The target is a bacterial gamma-butyrobetaine hydroxylase-like N-terminal domain-containing protein.

Target sequence: MTEALPWPTDLLLSPDRRSLTVSYDDGQVITLAAEYLRVESPSAEVQGHGPDQKQLVPGKASVAIRSIEPIGNYAVRLVFDDGHDTGIYSWRYFLELHRSEANLRQAYLAALSAAGLKR

Starting minibinder sequence: QRSNPDRVEFDPEDVEGLIDPGALINPAAEDFVQWARSKGESFEKVLREYLGSMYFFAKQQGFDPDEFVRRLRARILRRAAQ

Computed backbone of the complex, before any changes:
């Protein structure tokens, strides 16, 4: 069955490893900052274990992605240079992050400010 | 890694597994084995971390995440017993 969700054709790290570009077979090309991917990691460390348990992760403004590890044909693991490697990013999740980037970024900065923490 | 480690390309013919959670159980269990060997940590700790990640993966796909993780855990433990 042909799926309506576009399929990725390429993932490419920028030369400084601080952004990731994902290309899809419908022509979409999205670019996500490593910091953003790190602080929104779909891992228990970041997302927590219950309602309102998402962790505010400060101090990642300079984080880079060390490697992209494919998981079958349905996801990748991103290994960050701070040692975080427990996030498994699906193709759908990259699109969700792109669609929500303005809102999630604004919420993140507001939460840092409210907590007296820095990027 | 033998190619460009900063670039990963995918074959569009490999989309079948995204539709059926049952079809993903064996590939996910195989991924665990490879990843766990690279960690050099206790089996229990590595399994817990992996299942936590796969819980969120299952939610993102619209699967029942508790059922998916239960089936995945069972498959991993069966492979480990061999």
């Amino acid at each position: 069955m042909t799926e309506a969700l576009p399929w990725p054709t390429d993932l490419l790290l920028s030369p400084d490893r601080r952004s990731l570009t994902v290309s899809y077979d419908d022509g979409q090309v999205i670019t996500l900052a490593a910091e953003y991917l790190r602080v929104e990691s779909p891992s228990a460390e970041v997302q927590g274990h219950g309602p309102d348990q998402k962790q505010l992760v400060p101090g990642k403004a300079s984080v880079a992605i060390r490697s992209i590890e494919p998981i079958g044909n349905y996801a990748v693991r991103l290994v960050f240079d701070d040692g975080h490697d427990t996030g498994i990013y699906s193709w759908r999740y990259f699109l969700e992050l792109h669609r929500s980037e303005a809102n999630l970024r604004q919420a993140y900065l507001a939460a840092l400010s409210a907590a007296g923490l820095k990027r | 890694q033998r190619s460009n480690p900063d670039r990963v390309e995918f074959d569009p013919e490999d989309v079948e597994g995204l539709i059926d959670p049952g079809a993903l159980i064996n590939p996910a269990a195989e991924d665990f084995v490879q990843w766990a060997r690279s960690k050099g940590e206790s089996f229990e700790k590595v399994l817990r971390e992996y299942l936590g990640s796969m819980y969120f993966f299952a939610k993102q796909q619209g699967f029942d995440p508790d059922e998916f993780v239960r089936r995945l855990r069972a498959r991993i433990l069966r492979r480990a017993a061999q």

Every structure and binding effect described here is a computed prediction, and nothing has been measured.

Our first mutant puts S53P into the binder's second helix, and predicted binding is weaker. The serine hydrogen-bonds to the backbone of the target's T86 and rests against its I88. Proline keeps only the I88 contact, and binder E49 also loses touch with T86. The missing hydrogen bond and proline's tendency to distort helices are both plausible causes, so the starting design remains the current lead.

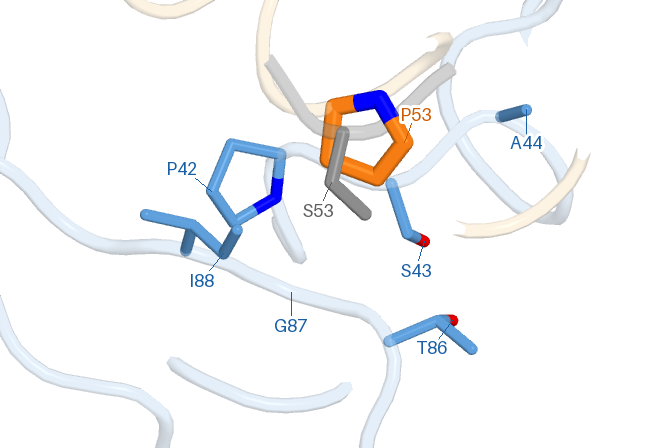
S53P near target T86 and I88, with the old side chain gray, the new one orange and target residues blue. These views use one predicted model apiece and draw its polar contacts as dashes; the text follows the consensus of the predictions, so the two can differ.

Further along that helix, F57G is predicted to destabilize the complex severely. The phenylalanine lies against target Y74 and S90, whereas the glycine mutant cannot be placed reliably on the target. Removing the ring probably empties part of the interface, and glycine may loosen the helix too.

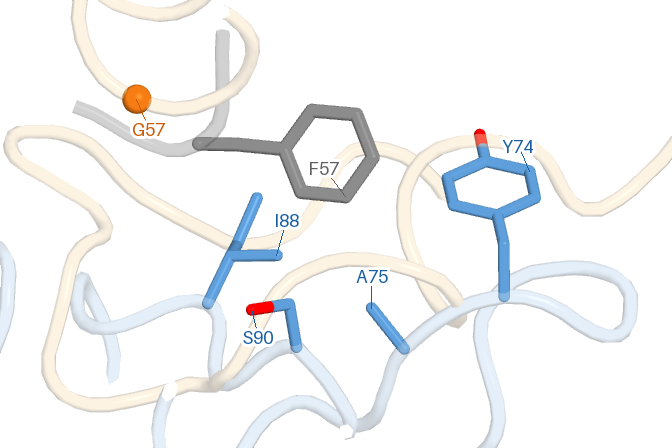
F57G, laid onto the earlier design's pose, with target Y74, A75, I88 and S90.

Next we take I19S and L24Y together, and predicted affinity is higher. Loop position 19 has no lasting contact either way. In the first helix, the new tyrosine keeps leucine's contact with target Y74 and adds a hydrogen bond through its backbone. Binder P27 now reaches Y74 as well, and binder W35 hydrogen-bonds to target D85. The helix may be better seated, though we cannot credit either substitution alone. Both go into the current lead.

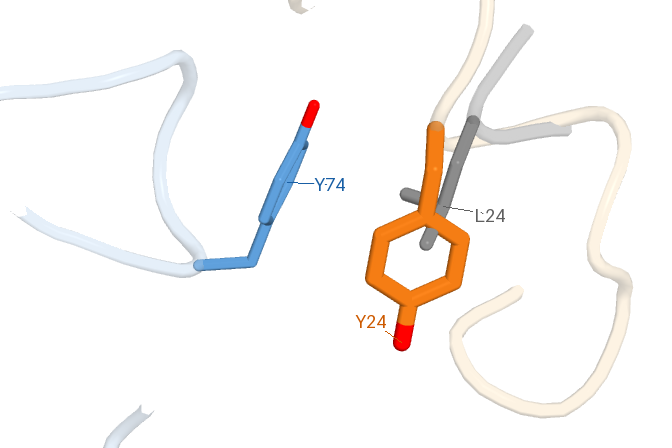
L24Y beside target Y74.

With V33L, predicted binding is essentially unchanged. Neither residue at this first-helix position makes steady contact with the target, which probably explains the indifference. We keep valine.

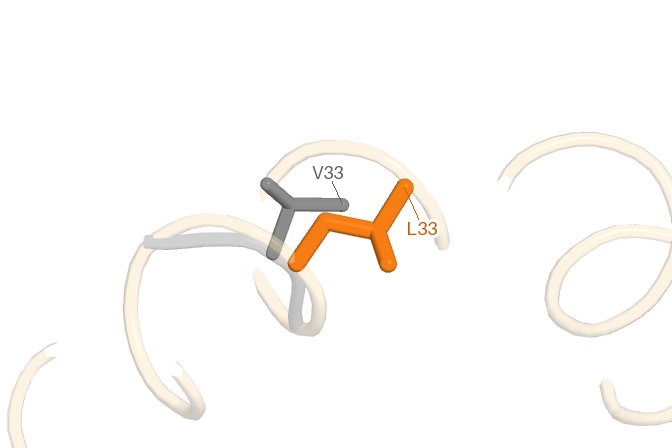
V33L, with no target residue close enough to be drawn.

The combination of V15R, Y24P, P27A and W35R is predicted to strengthen binding. In the binder's loop, R15 stays against target W7 and adds a salt bridge to D25. In the first helix, R35 forms another with target D85, despite sitting near the target's positive R77. Positions 24 and 27 still touch target Y74, although some backbone hydrogen bonds in that area disappear. Pairing arginines with the target's acidic side chains plausibly outweighs those losses, and the whole set becomes the current lead.

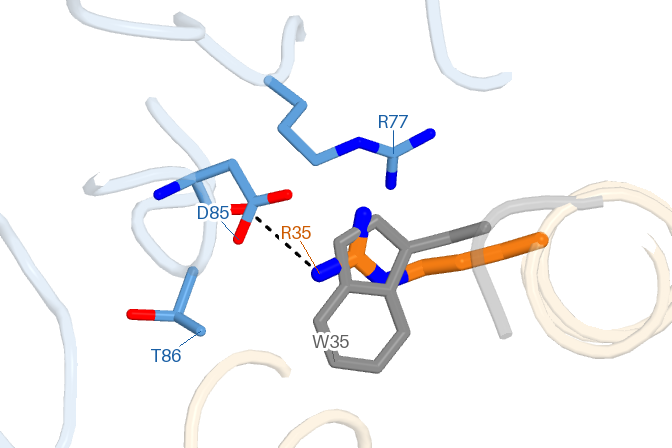
W35R among target R77, D85 and T86.

Back in the second helix, F57A lowers predicted affinity. The ring spans target Y74, A75 and S90, while alanine touches only I88, and binder Q61 loses its hydrogen bond to S90. Since alanine suits a helix well, this suggests that the large side chain itself matters. F57 stays.

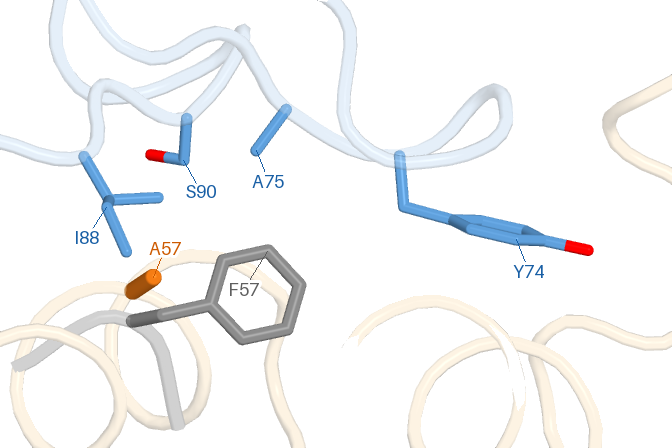
F57A with target Y74, A75, I88 and S90.

One residue over, F56T is expected to hurt. Phenylalanine covers the target's P42, S43, A44 and Q47, but threonine only grazes P42. A short, branched side chain seems unable to cover this patch, and we keep F56.

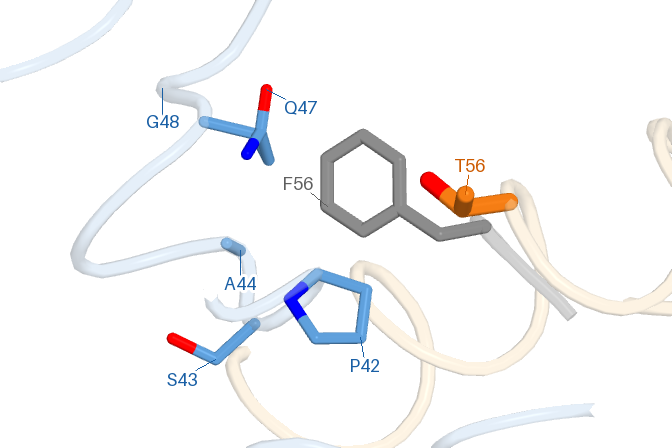
F56T facing target P42, S43, A44 and Q47.

Now consider F10I, R15V, R35Y and Y50I, for which predicted binding is weaker. Replacing the arginines removes their salt bridges to target D25 and D85, and position 50 lets go of target I88. In the binder's second strand, I10 preserves backbone pairing with target T9 but no longer reaches P70, N73 or V76. Any of these losses could contribute, and none of the substitutions is kept.

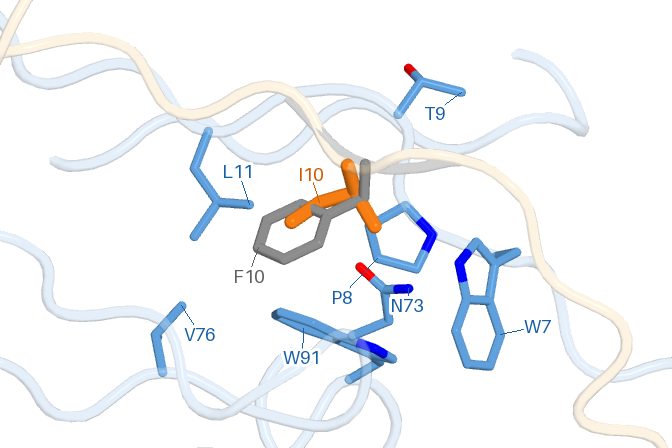
F10I among target W7, P8, T9, L11 and W91.

A mutant carrying F10V, G17I and L18M leaves predicted affinity about where it was. Valine still pairs with the backbone of target T9 and touches P8 and W91. Methionine takes over leucine's contacts with target W7 and Y74, and binder I17 finds no steady partner. In this company, then, a smaller hydrophobic residue seems acceptable at position 10. The current lead stands.

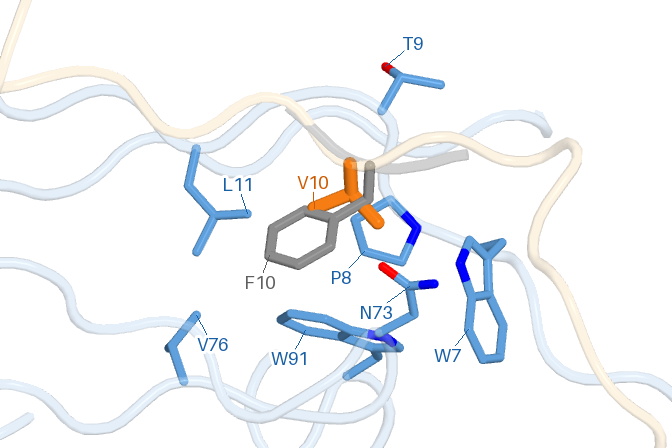
F10V with target P8, T9, L11 and W91.

Pairing M54Y with F56W makes no appreciable difference to predicted binding. Tyrosine keeps the contact with target I88, while tryptophan covers much of the patch around target P42 and hydrogen-bonds to the backbone of G48. Meanwhile binder R35 and K39 lose their salt bridges to target D85, and R35 turns to target E69. Gains and losses may cancel, and the pair is not carried forward.

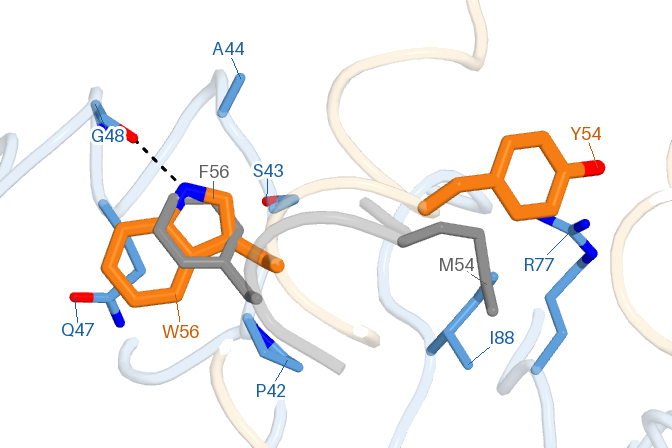
F56W and M54Y with target P42, Q47, G48 and I88.

Together, R7G, F10L, L18E and D31T are predicted to weaken binding drastically. In the current lead, R7 and D31 form salt bridges with target D10 and R77 respectively, F10 sits by target W91, and L18 lies against target W7 and Y74. The mutant has no dependable bound structure, so its contacts are unknown. Removing charge pairs while putting an acid beside aromatic rings is a likely problem, and we leave these substitutions behind.

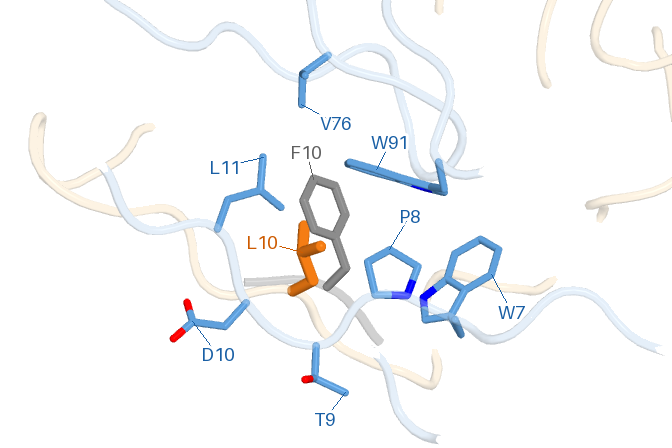
F10L near target P8, T9, L11 and W91.

For D6N with F56D, predicted affinity is much lower. Asparagine retains the backbone hydrogen bond to target L13 but gives up the salt bridge to R17. Aspartate at 56 scarcely reaches target P42, and binder E49 ends up near the like-charged target E45. Losing the ring probably costs something, as it does with threonine, and the altered charges may add to that. Neither substitution is kept.

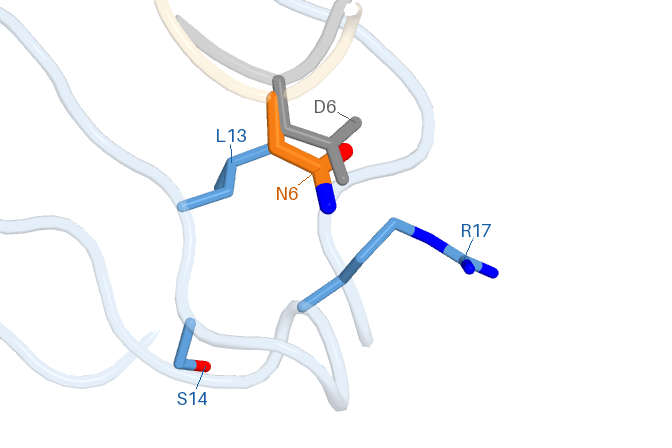
D6N beside target L13, S14 and R17.

The set F10V, P24K, D31L and K39R is predicted to destabilize the complex greatly. Leucine still touches target I71 but cannot replace aspartate's salt bridge to R77, and valine gives up target L11, among other contacts. Binder K24 and R39 keep their respective target partners, Y74 and D85, while binder A27 loses Y74. Because F10V is tolerated in an earlier mutant, suspicion falls on the others, perhaps D31L, but the contacts do not fully explain so large a drop. The current lead is unchanged.

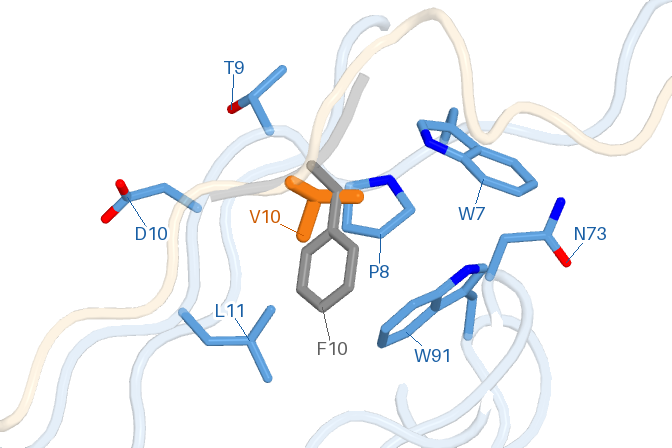
F10V among target W7, P8, T9 and W91.

With N4S, G17D and Q61N, predicted binding is stronger. Position 4 trades a glancing contact with target L12 for one with I68, binder D17 has no steady partner, and position 61 loses its hydrogen bond to target S90, now only brushing S90 and R92. These contacts do not account for the gain. All three substitutions enter the current lead.

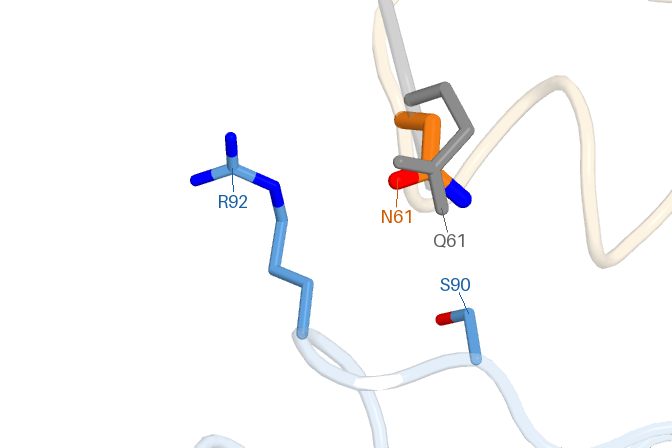
Q61N near target S90 and R92.

Combining P5V, D14S, E16N and R35N is expected to hurt. Valine keeps the backbone hydrogen bond to target I68 but loses proline's contact with S67, and position 14 remains marginal. Binder N16 lacks glutamate's hydrogen bonds to target N73 and Y74, and binder N35 no longer engages target D85. The shorter side chains may fall short of their polar partners. We retain none of these changes.

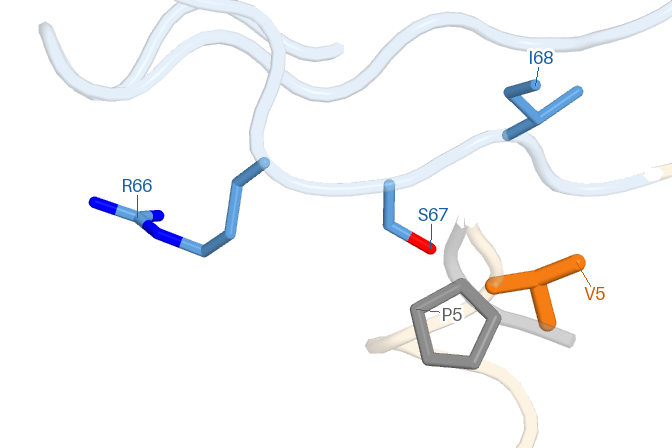
P5V alongside target R66, S67 and I68.

When R35M is joined by F56S, predicted binding is far weaker. Methionine rests against target R77 but offers D85 neither a salt bridge nor a hydrogen bond. Serine hydrogen-bonds to the backbone of target P42, yet leaves S43, A44 and Q47 uncovered. That new bond apparently cannot make up for losing both a ring and a charge pair, so the current lead stays.

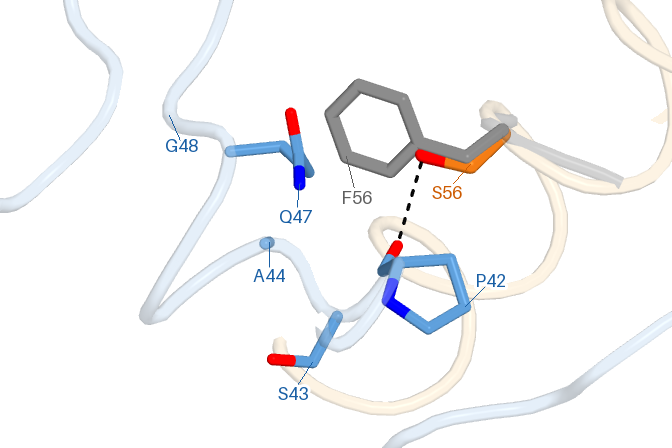
F56S facing target P42, S43, A44 and Q47.

The P24A and Q60H mutant has roughly the same predicted affinity as the current lead. Alanine touches target Y74, as every residue tried at 24 does. Histidine stays against target Y93, although the backbone hydrogen bond to R92 goes. The preserved packing may be enough here, but the pair is not adopted.

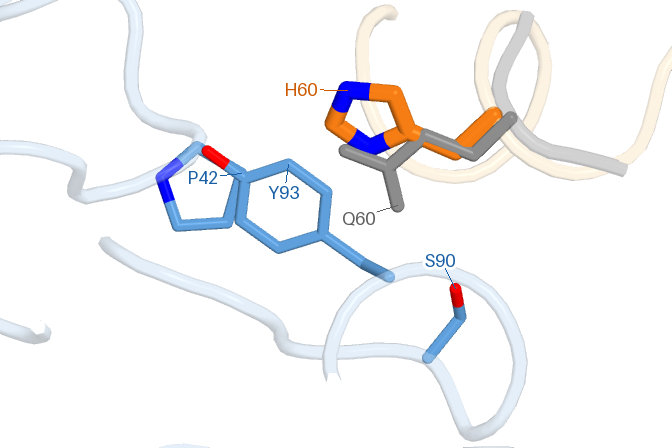
Q60H with target P42, S90 and Y93.

In the binder's second strand, E9Q is predicted to stabilize the complex. Glutamate holds a negative charge close to the target's D10, whereas the similarly sized, neutral glutamine only brushes T9 and D10. Binder S3 also gains a contact with target P70. Relief of charge repulsion is the likely explanation, and this substitution is kept.

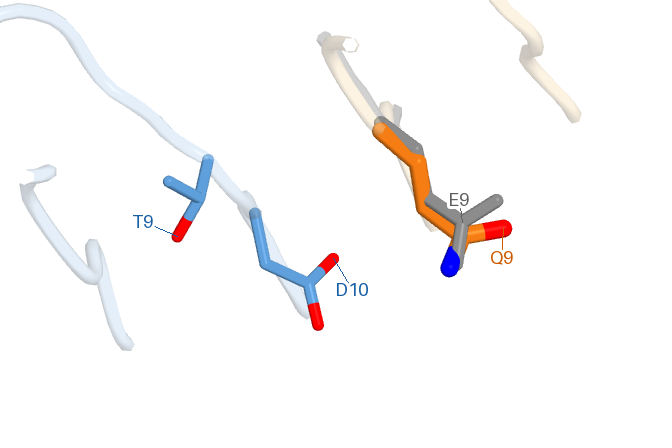
E9Q beside target T9 and D10.

That mutant is the best design overall, with predicted binding far stronger than at the start. It carries N4S, E9Q, V15R, G17D, I19S, L24P, P27A, W35R and Q61N.

Final sequence: QRSSPDRVQFDPEDREDLSDPGAPINAAAEDFVQRARSKGESFEKVLREYLGSMYFFAKQNGFDPDEFVRRLRARILRRAAQ

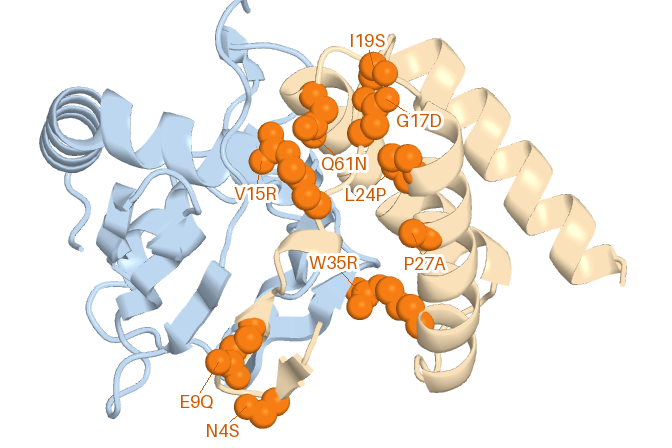
The whole final complex, with the target pale blue, the binder pale orange and side chains that differ from the start as orange spheres.

So what does this target want from a binder? The predictions favor large aromatic side chains on the second helix, with F56 over the target's P42, S43 and Q47, and F57 against its Y74, A75 and S90. Nearby, they prefer serine to proline at 53, where it bonds to the target's T86 backbone.

They also favor backbone pairing from binder positions 6, 8 and 10 to target L13, L11 and T9, with a hydrophobic residue at 10 and a neutral one at 9. The best design matches charges as well, pairing binder D6 with target R17, binder R7 with target D10, binder R15 with target D25, binder D31 with target R77, and binder R35 and K39 with target D85. Support for those pairs is less direct, because they change only in combined mutants.

Binder positions 24 and 54 appear to allow some variety, provided they still meet target Y74 and I88. What the predictions disfavor is a small residue at 56 or 57, a proline at 53, an acid beside target D10, and stripping away salt bridges with nothing to replace them.